# Supplementary Note: Sequential Redesign of a Nanobody against a Lactobacillales DUF4440 Protein

The target is a DUF4440 domain-containing protein from Lactobacillales, and the binder is a nanobody; residues are numbered sequentially along each chain.

Target sequence: MMTIQETSQAIKEAILANDMTAVDYLVADNARFVHMGITFDKASEFEVFNTKKFIYKSIEVAKESVEDYGNTAIIYRKLKLTAVVNGNEVTNPFVVSEVFTRQSGDSWQMVASTYTRIAADFDDYQLL

Starting nanobody, the first baseline: EVQLVESGGGLVQAGGSLRLSCVASGIIASVEFMAWYRQPPGNERDWVATIMFEVIKYADSVKGRFTVSRDNAKNTLYLQMNSLEPEDTATYYCWDYFRDIWGQGTLVTVSS

Predicted starting complex, target first:
Amino acid sequence: MMTIQETSQAIKEAILANDMTAVDYLVADNARFVHMGITFDKASEFEVFNTKKFIYKSIEVAKESVEDYGNTAIIYRKLKLTAVVNGNEVTNPFVVSEVFTRQSGDSWQMVASTYTRIAADFDDYQLL
Amino acid sequence: EVQLVESGGGLVQAGGSLRLSCVASGIIASVEFMAWYRQPPGNERDWVATIMFEVIKYADSVKGRFTVSRDNAKNTLYLQMNSLEPEDTATYYCWDYFRDIWGQGTLVTVSS
């Protein structure tokens, strides 16, 4: 059985490996993903990765905070994401939130994530 | 250095149409993740539309009247504005999400 942090780490590792089958098992069917104020459903989010229009190269986490409410948990991260977007490598600073719900058998699934770009200086930005 | 240049603004009567362009130039220019914003005279900058690959979202105030499109060969983003109203009067800006850069804007004036 995986903890919240182990579940989130498995998702990150699977995305970095572009293994969307592995991500599929850890993400709820009704999950929502928010980018630039646009809400994607699971199919639309996965399509971006499956067509390789967006490839994660590295995730550099500077700070992490886990908030556990029992049957719901939220992980916040201050991070830099390096990705390839249609052949162009870009690095961006984000605060990422990931929302998890407990399933039967004490497992977790991600039900939402939100990427918010950090507009201020990355080093000075306080996660909480 | 990547630069964004908007053009196509001007004076138009209510009910009219304009097509704005935003050309991205420089080394490794691209227009995959872009947005249009507008700033009415004396007001704050308001979101108009966002394009991320094949997904496009519009502000409620422009939905059905404005259309975003892209020509990747020319590194150009377009905003087709139809059924213009005086409330659409603003300086229109394009914004590159990944590089966090803005163009200098193009003025649209809609007269009654």
């Amino acid at each position: 059985m995986m903890t919240i942090q182990e579940t989130s780490q498995a998702i990150k590792e699977a995305i970095l490996a572009n293994d969307m089958t592995a991500v599929d098992y850890l993400v709820a069917d009704n999950a929502r993903f928010v980018h630039m104020g646009i809400t994607f459903d699971k199919a639309s989010e996965f399509e971006v990765f499956n067509t390789k229009k967006f490839i994660y190269k590295s995730i550099e986490v500077a700070k992490e905070s886990v908030e556990d409410y029992g049957n719901t948990a939220i992980i916040y991260r201050k991070l830099k994401l390096t990705a390839v977007v249609n052949g162009n490598e870009v690095t961006n600073p984000f605060v990422v939130s990931e929302v998890f719900t407990r399933q039967s058998g004490d497992s977790w699934q991600m039900v939402a994530s939100t990427y918010t770009r950090i507009a201020a200086d990355f080093d000075d930005y306080q996660l909480l | 250095e990547v630069q964004l240049v908007e053009s196509g603004g001007g004076l138009v009567q209510a009910g009219g149409s304009l097509r704005l362009s935003c050309v991205a130039s420089g080394i490794i220019a691209s227009v995959e993740f872009m947005a249009w914003y507008r700033q009415p005279p004396g007001n704050e900058r308001d979101w108009v539309a966002t394009i991320m690959f094949e997904v496009i979202k519009y502000a409620d105030s422009v939905k059905g009247r404005f259309t975003v499109s892209r020509d990747n060969a020319k590194n150009t983003l377009y905003l087709q504005m139809n059924s213009l109203e005086p409330e659409d009067t603003a300086t229109y800006y394009c914004w590159d999400y990944f590089r966090d850069i803005w163009g200098q804007g193009t003025l649209v004036t809609v007269s009654s």

The structures, and every change in binding described here, come from computation and not from experiment.

## 1. Positions 52 and 97

In the presence of M to L at position 52 and Y to E at position 97, binding to the target appears diminished, so the starting design remains the baseline. In that baseline, M52 in CDR2 lies against H35 and F40, two strand residues of the target. Y97 in CDR3 contacts the target's M36, F94 and R117, and its backbone hydrogen-bonds to R117. The mutant has no reliably predicted placement, so its new contacts cannot be read. The first replacement exchanges one apolar side chain for another, while the second exchanges an aromatic ring for a negative charge. The contacts do not show which of the two matters.

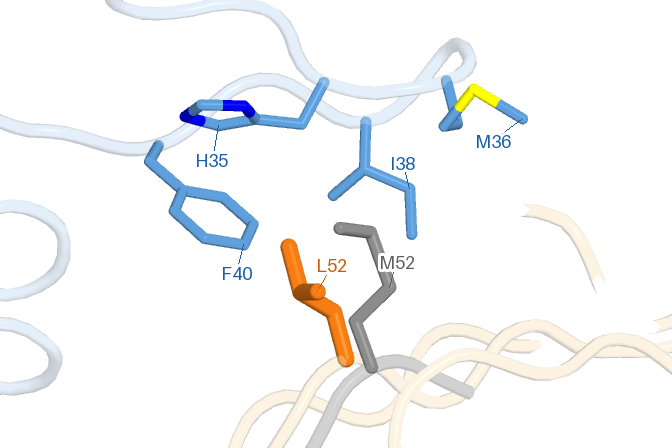
Close-up of M52L, with the old side chain in gray, the new one in orange and the target's H35, M36, I38 and F40 in blue. Throughout, dashed lines are the polar contacts of just the one model drawn; a bond that most other predictions lack is treated as absent in the text.

## 2. Positions 28 and 97

I to K at position 28 with Y to E at position 97 in the binder: likely a poorer binder than the baseline, which is kept. I28 belongs to CDR1 and rests on the target's N88, a strand residue. Y97 makes the CDR3 contacts with M36, F94 and R117 described above. Again the model settles on no dependable pose, so neither new side chain can be assigned a partner. Lysine brings a positive charge where an apolar side chain had been, which may disturb the contact near N88, but the paired replacement at position 97 could equally be responsible.

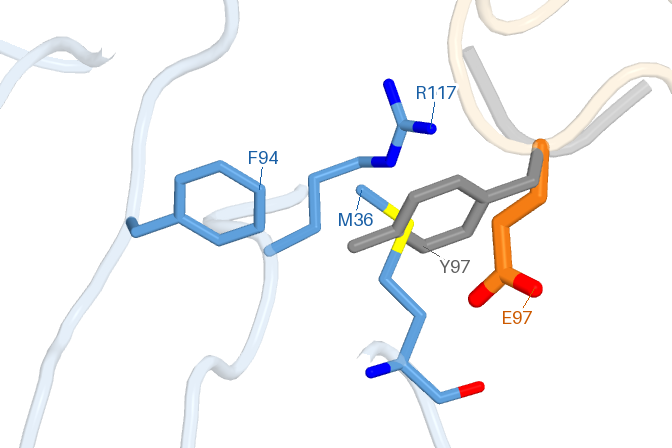
Close-up of Y97E, with the target's M36, F94 and R117.

## 3. Positions 32 and 98

The mutant with E to I at position 32 and F to S at position 98, modelled with the target, is seemingly a weaker binder, and the baseline is unchanged. E32, in CDR1, touches the target's V85 and N86 and hydrogen-bonds to N86. F98, in CDR3, sits against F54, V85 and V90, a largely apolar patch. The mutant's own contacts are unknown for want of a trustworthy pose. Serine is small and polar, so it probably cannot replace the apolar surface that F98 offers this patch; the share owed to E32 remains open.

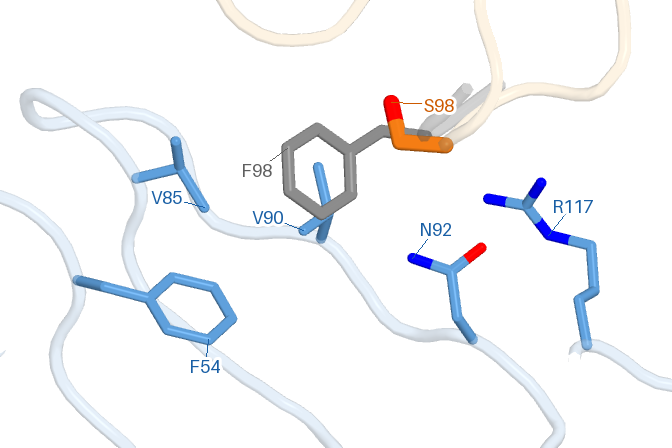
Close-up of F98S, the variant laid onto the earlier design's pose, with the target's F54, V85, V90, N92 and R117.

## 4. Positions 95 and 97

In the presence of W to Q at position 95 and Y to W at position 97, binding to the target appears diminished, and the baseline stands. Both residues are in CDR3 and both meet the target's M36 loop: W95 contacts M36 alone, while Y97 reaches M36, F94 and R117. No convincing arrangement is predicted for the mutant. Glutamine gives up the broad aromatic surface of W95, a plausible cost beside M36. Position 97 stays aromatic but becomes bulkier, and its separate effect cannot be judged.

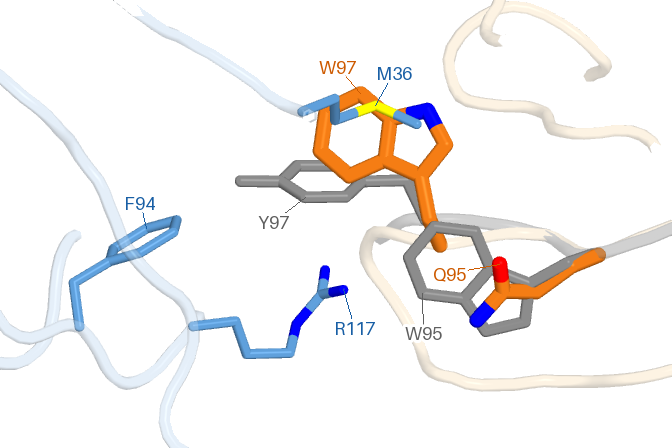
Close-up of Y97W and W95Q, the variant laid onto the earlier design's pose, with the target's M36, F94 and R117.

## 5. Positions 54, 97 and 98

E to D at position 54, Y to E at position 97 and F to L at position 98 in the binder: likely on par with the baseline, which is therefore retained. This mutant does have a readable interface. D54, in CDR2, keeps the salt bridge that E54 made with the target's K53. E97 loses F94 but holds M36, keeps its backbone hydrogen bond to R117 and adds a salt bridge to that residue. L98 lets go of F54, stays on V85 and V90, and gains backbone hydrogen bonds to N92 and R117. Elsewhere, F33 picks up F54 and V85, while W95 leaves M36. The gains and losses may roughly cancel.

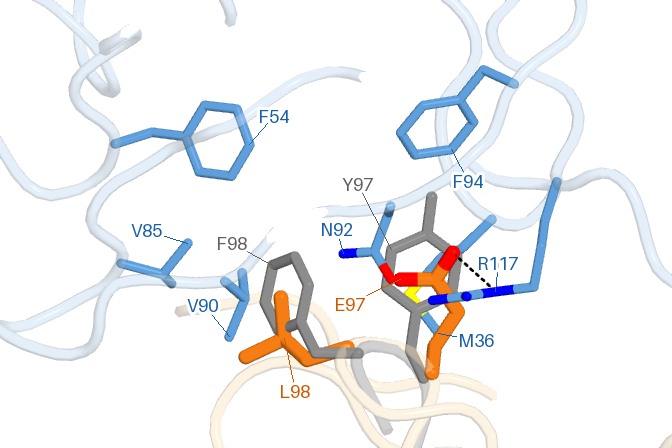
Close-up of F98L and Y97E, with the target's M36, F54, V85, V90, N92, F94 and R117.

## 6. Positions 55, 97 and 98

The mutant with V to K at position 55, Y to E at position 97 and F to L at position 98, modelled with the target, is seemingly a stronger binder, and it becomes the new baseline. In CDR2, V55 touches only F40; K55 keeps F40 and adds I38. In CDR3, E97 retains just the backbone hydrogen bond to R117, while L98 stays on V85 and V90 and gains backbone hydrogen bonds to N92 and R117. F33 gains F54, and W95 loses M36. Lysine's long side chain probably allows the wider contact at position 55, though the three replacements are not separated here.

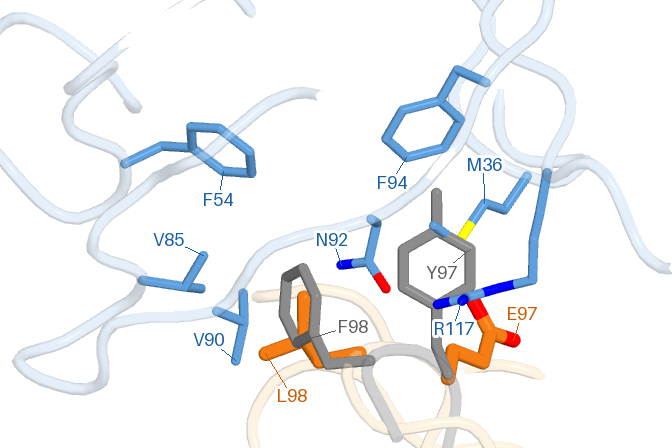
Close-up of F98L and Y97E, with the target's M36, F54, V85, V90, N92, F94 and R117.

## 7. Positions 30 and 100

In the presence of S to N at position 30 and D to N at position 100, binding to the target appears enhanced, and this mutant is the new baseline. Both positions lie at the edge of the interface. S30, in CDR1, makes only marginal contact with the target's N88; N30 does the same and also grazes V85. In CDR3, D100 and its replacement N100 both have only a slight contact with R117. These small changes do not explain the improvement, particularly as the second replacement removes a negative charge near a positively charged arginine.

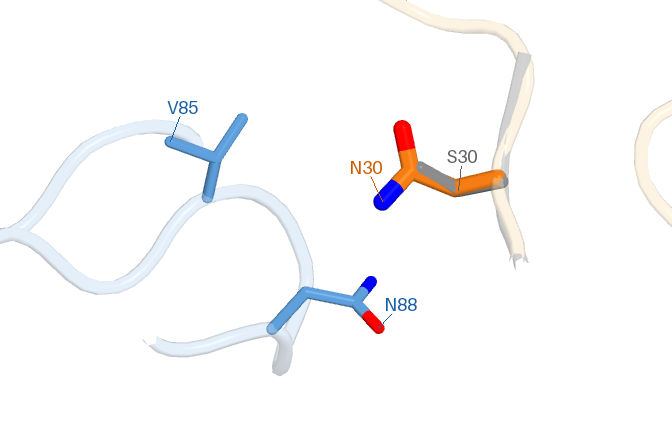
Close-up of S30N, with the target's V85 and N88.

## 8. Positions 32, 53 and 54

E to L at position 32, F to L at position 53 and E to F at position 54 in the binder: likely a far poorer binder than the baseline, which is kept. In the baseline, E32 contacts and hydrogen-bonds to the target's N86, F53 spans V48, K53, F54 and V85, and E54 forms a salt bridge with K53. The mutant's pose is too uncertain to show what follows. Leucine lacks the aromatic ring with which F53 covers its four neighbors, which may contribute, but the drop belongs to all three replacements together.

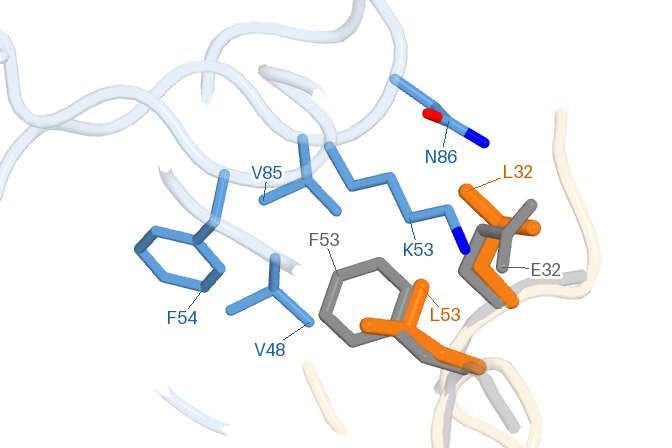
Close-up of F53L and E32L, the variant laid onto the earlier design's pose, with the target's V48, K53, F54, V85 and N86.

## 9. Positions 28 and 53

The mutant with I to N at position 28 and F to G at position 53, modelled with the target, is seemingly a much weaker binder, and the baseline does not change. I28 rests on the target's N88, and F53 reaches from V48 on a helix to K53 and F54 in a loop and V85 on a strand. The prediction gives no pose firm enough to interpret. Glycine has no side chain to put in place of the F53 ring, so the loss of that whole surface is a likely factor, with the change at position 28 unresolved.

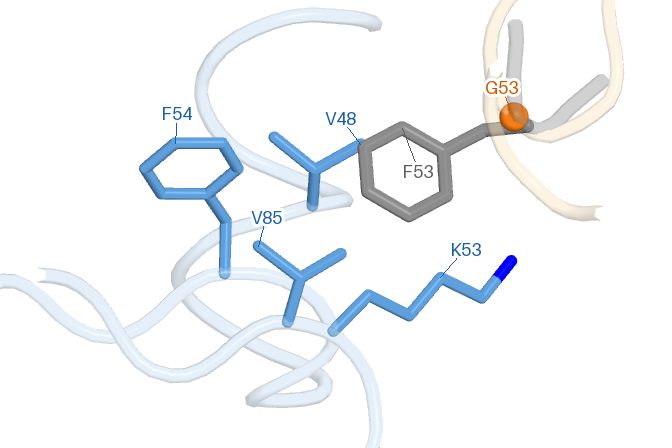
Close-up of F53G, the variant laid onto the earlier design's pose, with the target's V48, K53, F54 and V85.

## 10. Positions 53 and 55

In the presence of F to Q at position 53 and K to S at position 55, binding to the target appears greatly diminished, leaving the baseline in place. Both residues are in CDR2. F53 covers V48, K53, F54 and V85, and K55 lies along I38 and F40. No secure placement is predicted for the mutant. Glutamine is polar and has no ring, and serine is much shorter than lysine, so both probably offer less contact surface; their effects cannot be told apart.

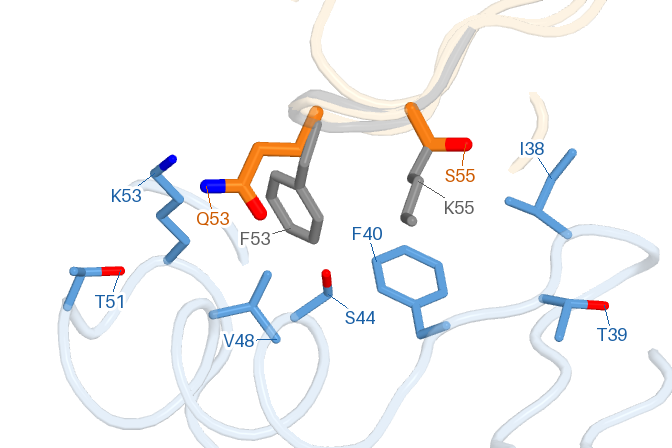
Close-up of F53Q and K55S, the variant laid onto the earlier design's pose, with the target's I38, T39, F40, S44, V48, T51 and K53.

## 11. Positions 52, 54 and 99

M to L at position 52, E to D at position 54 and R to Y at position 99 in the binder: likely a far better binder than the baseline, and so the new baseline. L52 keeps H35 and F40 and exchanges I38 for M36. D54 loses the salt bridge with K53 and has no steady target contact. In CDR3, R99 only grazes N88, V90 and R117, whereas Y99 settles on V90. Around them, T50 gains M36, the K57 side chain hydrogen-bonds to the backbone of G37, and W95 reaches R117. Against this, E32 loses its contacts with N86, and F53 leaves F54. Tyrosine's aromatic surface probably suits V90 better than arginine's charge, but the gain is shared among three replacements.

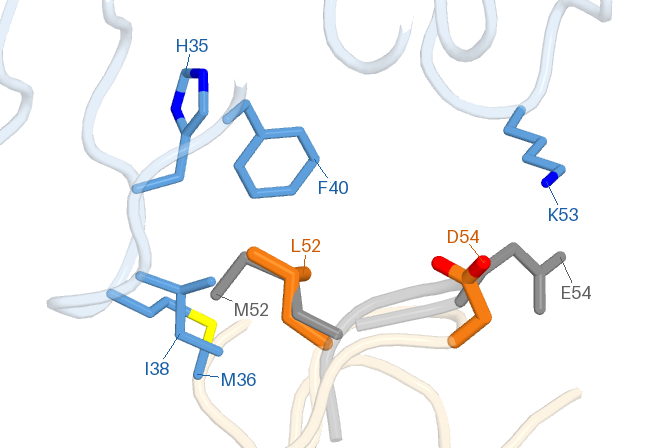
Close-up of M52L and E54D, with the target's H35, M36, I38, F40 and K53.

## 12. Positions 52 and 97

The mutant with L to V at position 52 and E to L at position 97, modelled with the target, is seemingly a weaker binder, and the baseline holds. V52 keeps F40 and gains I38 but loses H35 and M36. L97 retains M36 and the backbone hydrogen bond to R117, but not the salt bridge E97 makes with that arginine. F53 regains F54, while T50 loses M36, K57 its hydrogen bond to G37, and W95 its contact with R117. Uncharged leucine cannot pair with R117 as glutamate does, a likely part of the loss alongside the smaller side chain at position 52.

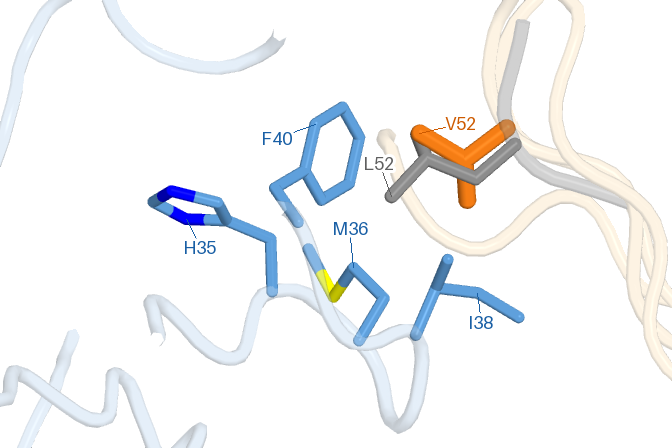
Close-up of L52V, with the target's H35, M36, I38 and F40.

## 13. Positions 52, 53 and 98

In the presence of L to W at position 52, F to W at position 53 and L to D at position 98, binding to the target appears greatly diminished, and the baseline is kept. L52 contacts H35, M36 and F40; F53 contacts V48 and K53; L98 rests on V85 and V90 and has a backbone hydrogen bond to N92. The mutant's pose cannot be trusted, so these contacts have no readable successors. Aspartate would set a negative charge against two valines, a probable penalty, though the two bulky tryptophans may matter as well.

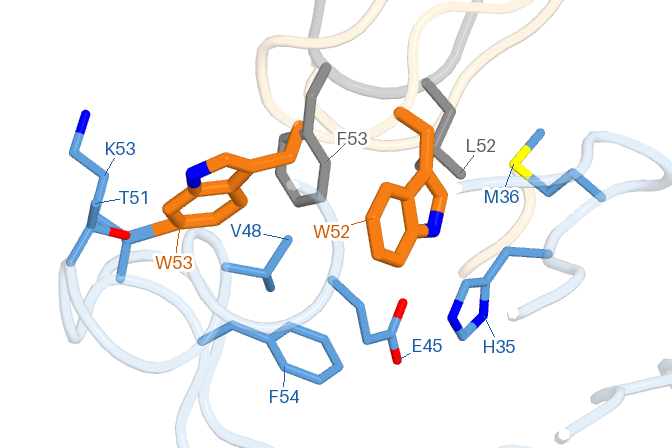
Close-up of L52W and F53W, with the target's H35, M36, E45, V48, T51, K53 and F54.

## 14. Positions 29, 30 and 57

A to L at position 29, N to I at position 30 and K to M at position 57 in the binder: likely a poorer binder than the baseline, which stands. Position 29 has no steady target contact before or after. N30 only grazes N86, whereas I30 gains real contact with V85, N86 and N88. M57 keeps I38 but loses the hydrogen bond from the K57 side chain to the backbone of G37. L52 gains I38, F53 gains F54, and E97 still reaches R117. Added contacts thus accompany a poorer prediction; methionine's inability to make the lysine's hydrogen bond is one possible reason.

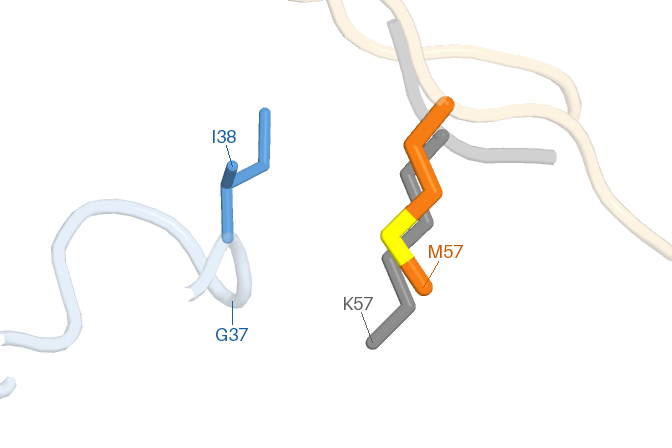
Close-up of K57M, with the target's G37 and I38.

## 15. Positions 50, 52 and 53

The mutant with T to I at position 50, L to R at position 52 and F to I at position 53, modelled with the target, is seemingly a much weaker binder, and the baseline remains. I50 keeps M36 and I38, and I53 keeps V48 and K53. R52 holds H35 and F40, loses M36 and forms a salt bridge with the target's E45. Nearby, F33 loses M36 and V85, K55 exchanges I38 for S44, and the binder's W47 gains I38. D54 now lies close to the target's E47. Repulsion between those two negative charges may help offset the new salt bridge.

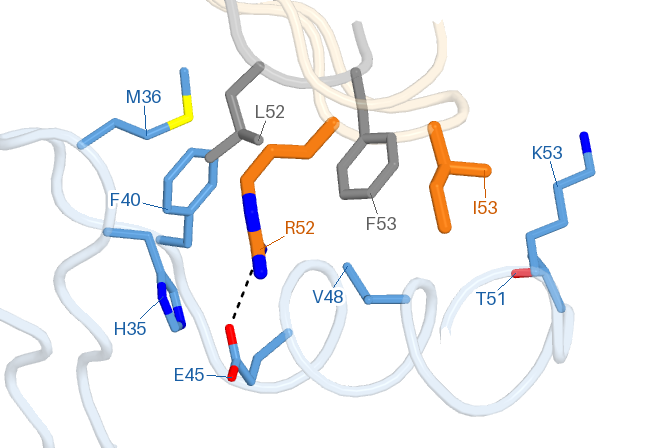
Close-up of L52R and F53I, with the target's H35, M36, F40, E45, V48, T51 and K53.

## 16. Positions 27 and 55

In the presence of I to T at position 27 and K to V at position 55, binding to the target appears diminished, and the baseline is unchanged. Position 27, in CDR1, has no steady target contact with either side chain. V55 touches I38 and F40, just as K55 does, and D54 regains a salt bridge with K53. Nothing in these contacts accounts for the poorer prediction.

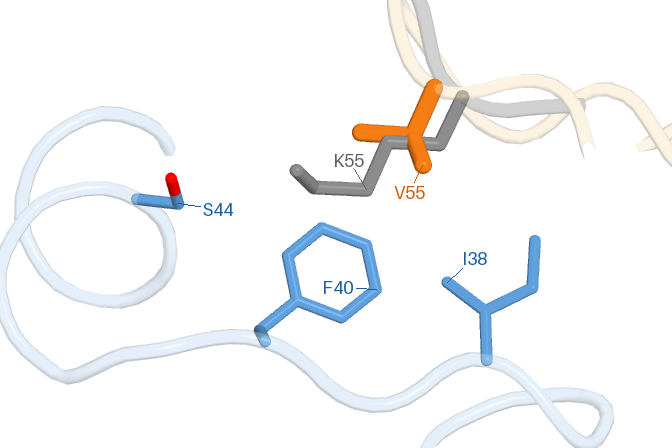
Close-up of K55V, with the target's I38, F40 and S44.

## The final design

The best design overall is the mutant from section 11, predicted to bind far better than the starting nanobody. It carries S30N, M52L, E54D, V55K, Y97E, F98L, R99Y and D100N.

Final sequence: EVQLVESGGGLVQAGGSLRLSCVASGIIANVEFMAWYRQPPGNERDWVATILFDKIKYADSVKGRFTVSRDNAKNTLYLQMNSLEPEDTATYYCWDELYNIWGQGTLVTVSS

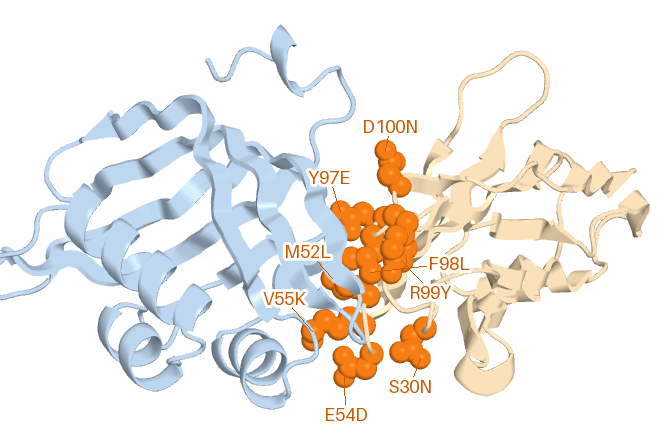
The whole final complex, with the target in pale blue, the binder in pale orange, and the side chains that differ from the start as orange spheres.

## What this target wants from a binder

The predictions favor a CDR2 that covers the target's H35 to F40 stretch and reaches V48 and K53. Position 53 calls for phenylalanine: leucine, glycine, glutamine, tryptophan and isoleucine all appear in far poorer mutants, though never alone. Position 52 favors a mid-sized apolar side chain. Leucine is in the final design, but it also appears in one weaker mutant, and valine, tryptophan and arginine occur only in weaker ones. Lysine is favored at position 55, where serine and a return to valine both accompany losses, and at position 57, where it can hydrogen-bond to the backbone of G37.

In CDR3, position 98 needs an apolar side chain against V85 and V90; phenylalanine and leucine both serve, while serine and aspartate are best avoided. Glutamate at position 97 can pair with R117, but its value seems to depend on context: it accompanies losses beside F98 and appears in the better designs beside L98. Tyrosine at position 99 adds contact with V90, and tryptophan at position 95 is worth keeping.

In CDR1, F33 supports the center of the interface. Replacing I28 with lysine or asparagine, or E32 with isoleucine or leucine, is unpromising, although other replacements were always present. The salt bridge from position 54 to K53 seems dispensable, since the best design lacks it. More contacts alone do not guarantee a better prediction.